Biochemist: The target is small ribosomal subunit protein uS19 from Candidatus Vidania fulgoroideae.

Target sequence: MKFCDFKLLKKINNYYEGKIKFIKTWSRSSTILPKFVGLTIFVHNGKKHIPVYVSENMIGYKIGEFSHTKISPKHKK

Starting minibinder: SMEEELREIKRILRRAKRLVKLLEDQPVYRRAYEFLKELVRMYEEERDEEMLRSIRRISRILLRDIEKAVERKKEEEEENQ

All structures and outcomes here are computed predictions, not experimental measurements.

In the first round, are the binder substitutions L39F and L62F together favourable for binding?

Structural biologist: No, they are predicted to be strongly unfavourable. Binder Leu39, in helix 2, rests against target Phe42 and Pro51, while binder Leu62, in helix 3, meets target Tyr53. The variant has no reliable placement. The rings may be too bulky, but neither can be blamed individually. The starting design remains our template.

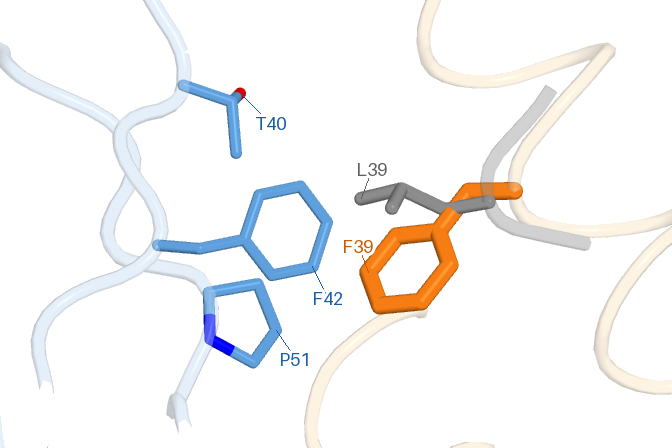
L39F beside target Thr40, Phe42 and Pro51, with the old side chain gray, the new one orange and target residues blue. Here and below, any dashes link polar atoms that lie close in one sampled model; the text counts only contacts that most of the models share.

Biochemist: Is S54A good or bad news for binding?

Structural biologist: Good news, by prediction, and it enters the template. Serine and alanine at this helix 3 position both touch target Pro51. Dropping the hydroxyl plausibly suits that nonpolar ring, and alanine also favours a helix.

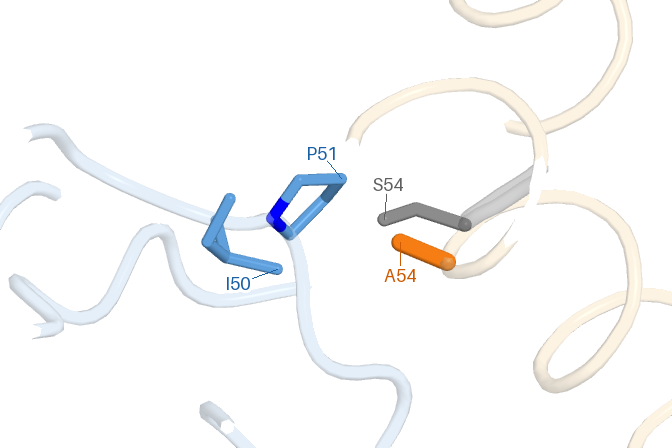
S54A beside target Ile50 and Pro51.

Biochemist: How does A54M change binding?

Structural biologist: It sharply erodes predicted binding. Alanine fits against target Pro51, whereas methionine leaves the binding arrangement uncertain. I infer there is little room for a longer side chain.

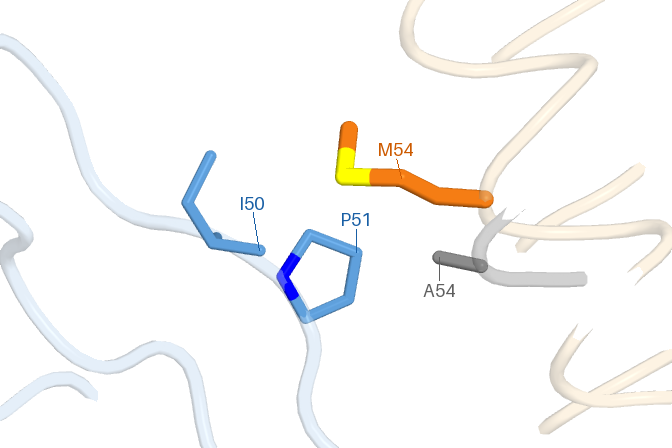
A54M with target Ile50 and Pro51.

Biochemist: Is combining L39D with I61E favourable?

Structural biologist: No, the prediction is highly unfavourable. Binder Leu39 contacts target Phe42 and Pro51, and binder Ile61 contacts target Tyr53 and Met58. With both acids, no convincing complex emerges. Burying charge against these surfaces is probably costly, though the two effects cannot be separated.

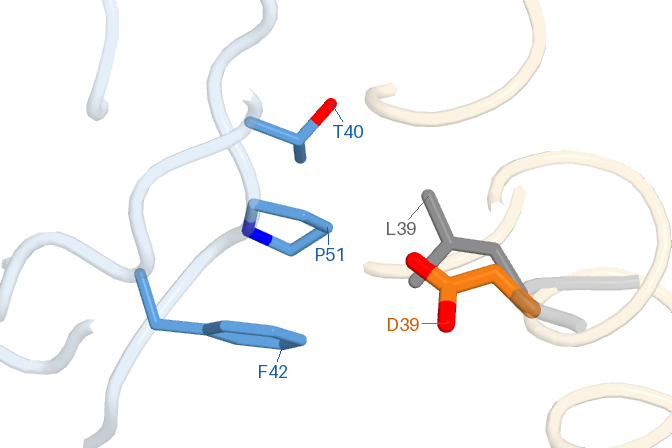
L39D overlaid on the template's pose, near target Thr40, Phe42 and Pro51.

Biochemist: Is D48R good or bad news?

Structural biologist: Very bad news for modelled binding. Asp48, in the binder loop between helices 2 and 3, forms a salt bridge with target Lys48. The arginine variant cannot be placed confidently, perhaps because attraction becomes repulsion.

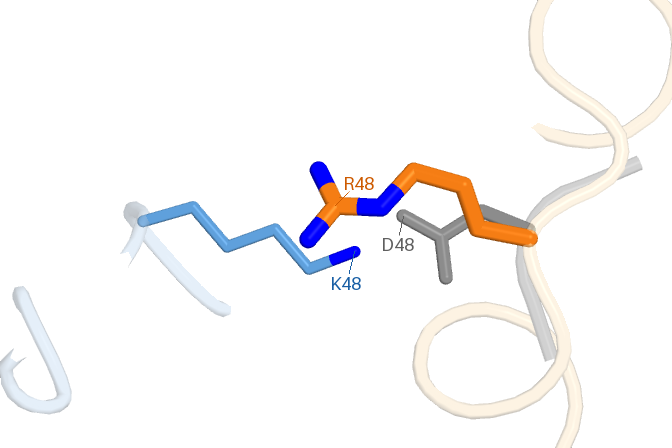
D48R overlaid on the template's pose, near target Lys48.

Biochemist: What does A54L do to binding?

Structural biologist: It severely weakens predicted binding. Alanine's contact with target Pro51 gives way to an unsettled complex. Like methionine, leucine is hydrophobic but much larger, suggesting that size is the constraint. The template keeps Ala54.

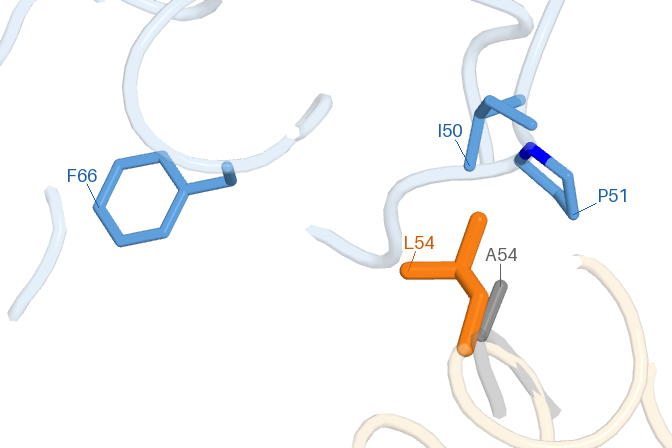
A54L overlaid on the template's pose, near target Ile50, Pro51 and Phe66.

Biochemist: Is R57H a favourable change?

Structural biologist: No, it is computed to be unfavourable. Binder Arg57, in helix 3, only grazes target Ile50, Phe66 and His68. Histidine makes no consistent contact, although binder Met42 now reaches target Phe42. Such marginal contacts don't readily explain the decline.

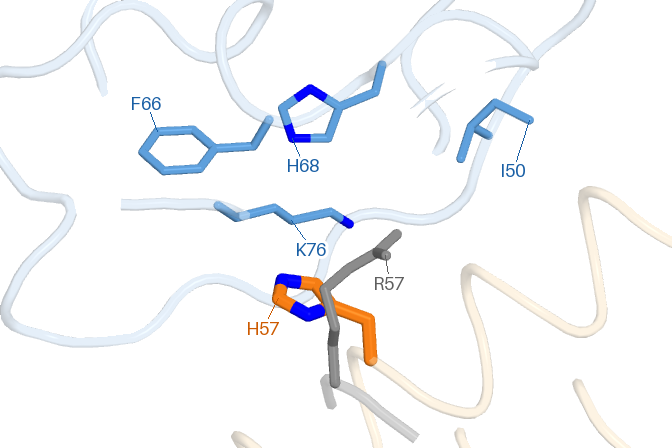
R57H with target Ile50, Phe66, His68 and Lys76.

Biochemist: What sort of news is D65A?

Structural biologist: Very bad news for predicted binding. Binder Asp65, in helix 3, hydrogen-bonds to target Tyr53 and Ser55 and also lies against that tyrosine. Alanine's side chain cannot make those bonds, and the variant lacks a dependable pose, so they probably help anchor the helix.

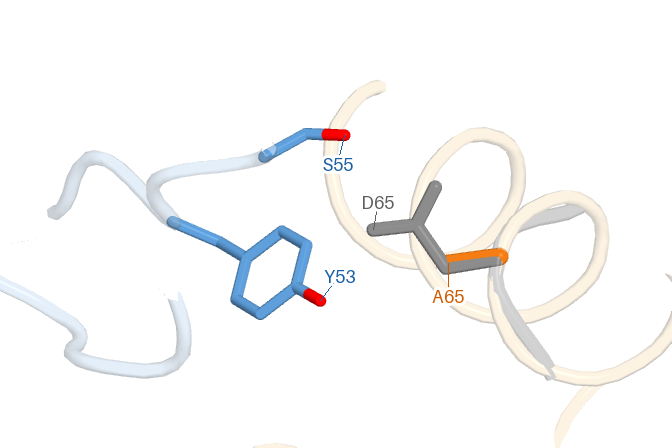
D65A overlaid on the template's pose, near target Tyr53 and Ser55.

Biochemist: How does E50F affect binding?

Structural biologist: It erodes modelled binding. Binder Glu50, in helix 3, touches target Lys48 and Lys70, forming a salt bridge with the former. Phenylalanine instead meets target Ile50, Thr69, Lys70 and Ile71, and binder Glu49 and Arg53 also reach target Ile71. Broader contact need not help: an aromatic ring may be poorly suited to this lysine-flanked spot.

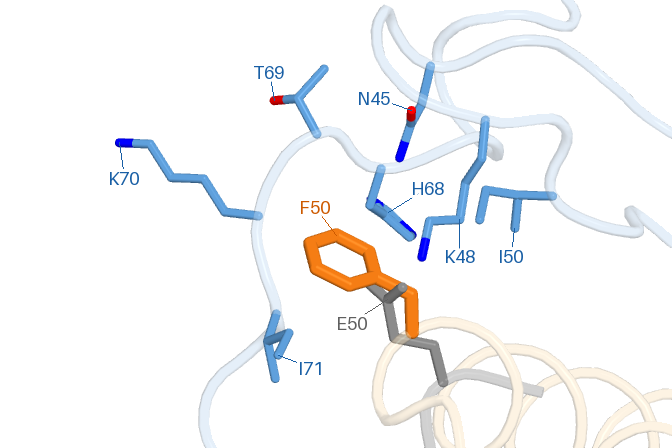
E50F among target Asn45, Lys48, Ile50, His68, Thr69, Lys70 and Ile71.

Biochemist: Would you call F35L favourable?

Structural biologist: Neutral, according to the prediction. Binder Phe35, in helix 2, lies against target Phe22, Thr40 and Phe42. Leucine keeps the first two, while binder Glu50 loses touch with target Lys70. The ring seems dispensable, but the template stays unchanged.

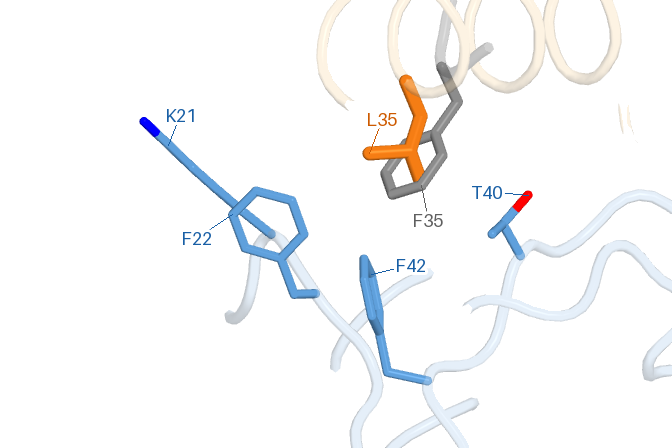
F35L beside target Lys21, Phe22, Thr40 and Phe42.

Biochemist: Is E50Q good or bad news?

Structural biologist: Neither, for predicted binding, so it is not retained. Glutamine gives up glutamate's contacts with target Lys48 and Lys70, salt bridge included, and touches target Ile50. Binder Met42 also meets target Phe42. Apparently this bridge is replaceable when the side chain stays polar and similar in size.

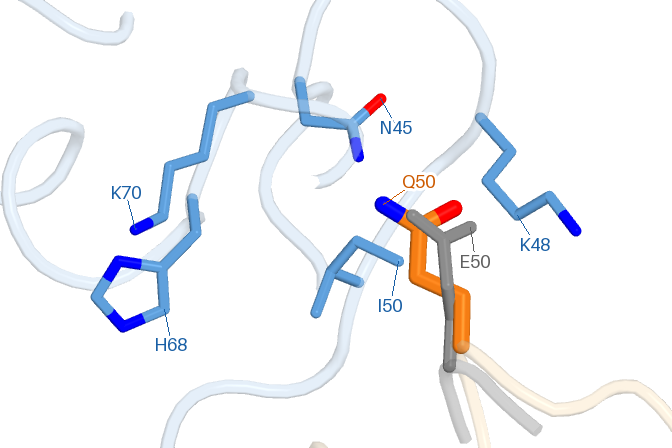
E50Q among target Asn45, Lys48, Ile50, His68 and Lys70.

Biochemist: How does M51R alter binding?

Structural biologist: It greatly reduces expected binding. Binder Met51, in helix 3, sits against target Pro51, and arginine yields no trustworthy arrangement. A charged group probably disrupts the nonpolar packing around that proline.

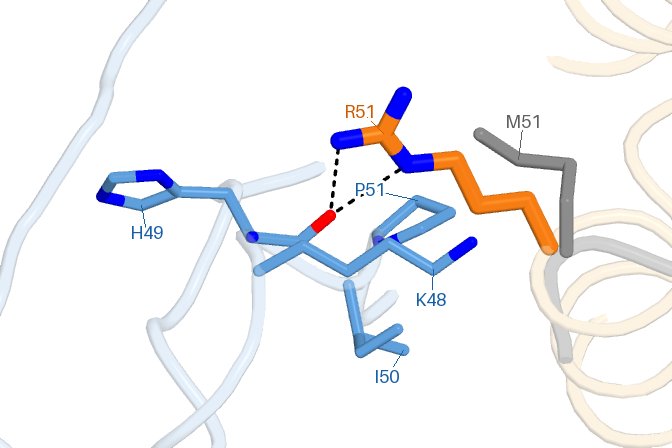
M51R near target Lys48, His49, Ile50 and Pro51.

Biochemist: Is D48N favourable?

Structural biologist: No, it is predicted to be unfavourable. Aspartate's salt bridge to target Lys48 becomes a glancing contact with asparagine. The shapes are similar, so charge likely matters: removing it hurts, and reversing it with arginine hurts more.

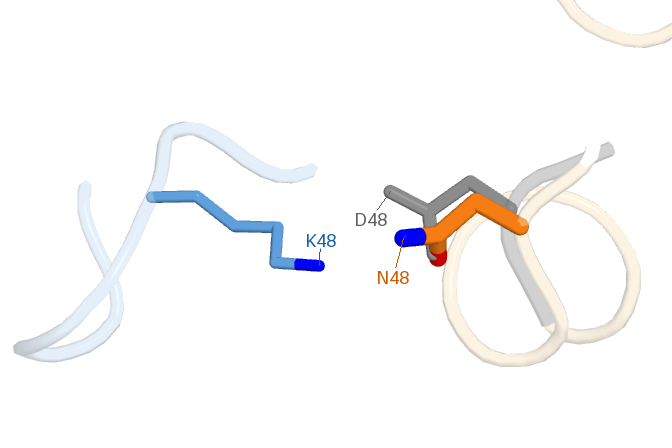
D48N beside target Lys48.

Biochemist: What sort of news is F35K?

Structural biologist: Good news for computed binding, and it joins the template. Lysine loses phenylalanine's packing with target Phe22 and Phe42, keeps target Thr40, and hydrogen-bonds to the backbone of target Lys21. Binder Met42 picks up target Phe42. The new bond may outweigh the lost aromatic contacts.

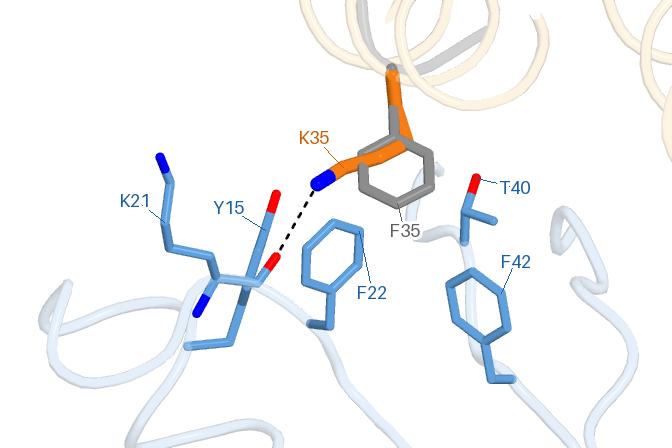
F35K with target Tyr15, Lys21, Phe22, Thr40 and Phe42.

Biochemist: What does I61Y do to binding?

Structural biologist: It weakens predicted binding. Both residues at this helix 3 position contact target Tyr53 and Met58, so the contacts alone don't explain the difference. The template keeps isoleucine.

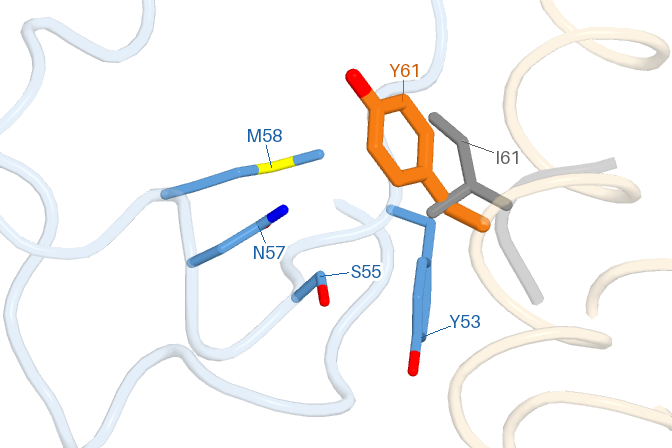
I61Y near target Tyr53, Ser55, Asn57 and Met58.

Biochemist: Are K35M and I58N favourable together?

Structural biologist: Yes, they are predicted to be favourable, and both are kept. Binder Met35 loses lysine's bond to target Lys21 but touches target Phe22 as well as Thr40. In helix 3, binder Ile58 rests on target Pro51, Val52 and Tyr53. Asparagine retains packing with the latter two and hydrogen-bonds to the backbone of target Pro51 and Tyr53. An amide can satisfy a strand's exposed backbone groups, which may help, but neither substitution is tested alone.

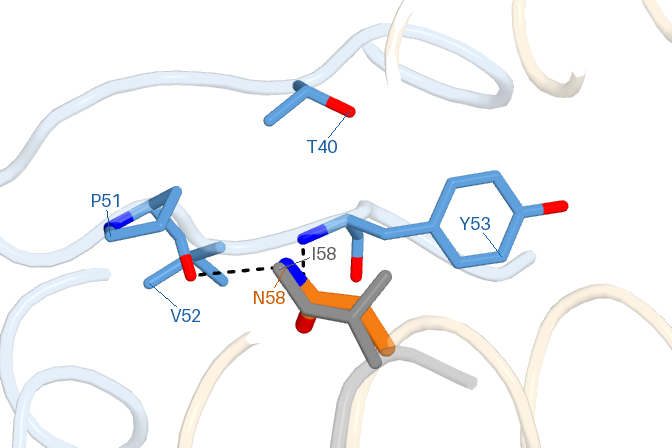
I58N beside target Thr40, Pro51, Val52 and Tyr53.

Biochemist: Which design is best overall?

Structural biologist: The one carrying F35M, S54A and I58N relative to the start. It is predicted to bind far better than the starting design, with a confidently modelled interface.

Its sequence: SMEEELREIKRILRRAKRLVKLLEDQPVYRRAYEMLKELVRMYEEERDEEMLRAIRRNSRILLRDIEKAVERKKEEEEENQ

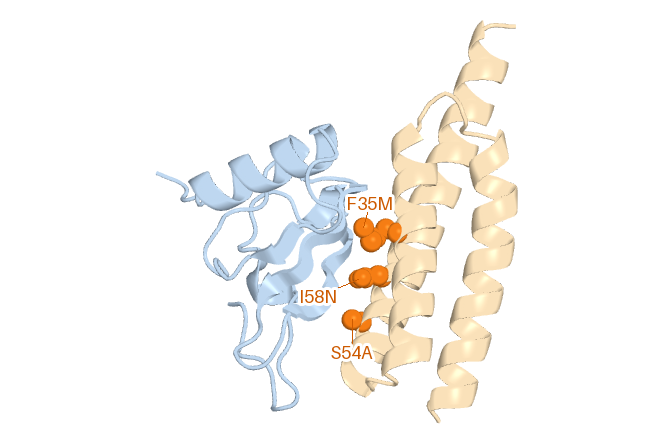
The final complex, with the target pale blue, the binder pale orange and side chains that differ from the start as orange spheres.

Biochemist: What does this target want from a binder?

Structural biologist: The predictions favour close packing along the target strand bearing Pro51 and Tyr53. Around the proline, that means a small alanine at binder position 54 and a nonpolar methionine at 51. Binder Leu39, Ile61 and Leu62 extend the hydrophobic surface, although the evidence for both leucines comes from paired substitutions.

They also favour specific polar partners: binder Asp48 for target Lys48, and binder Asp65 for target Tyr53 and Ser55. Binder Asn58 offers hydrogen bonds to the strand's backbone, with its benefit seen only alongside Met35. Binder position 35 is accommodating, accepting phenylalanine, leucine, lysine or methionine, all touching target Thr40. Binder position 50 takes glutamate or glutamine.

The changes to avoid in the binder, by these predictions, are bulk at 54, positive charge at 51, losing the acid at 48 or the hydrogen bonds at 65, phenylalanine at 50, histidine at 57, tyrosine at 61, and paired aromatic or acidic replacements in the hydrophobic surface.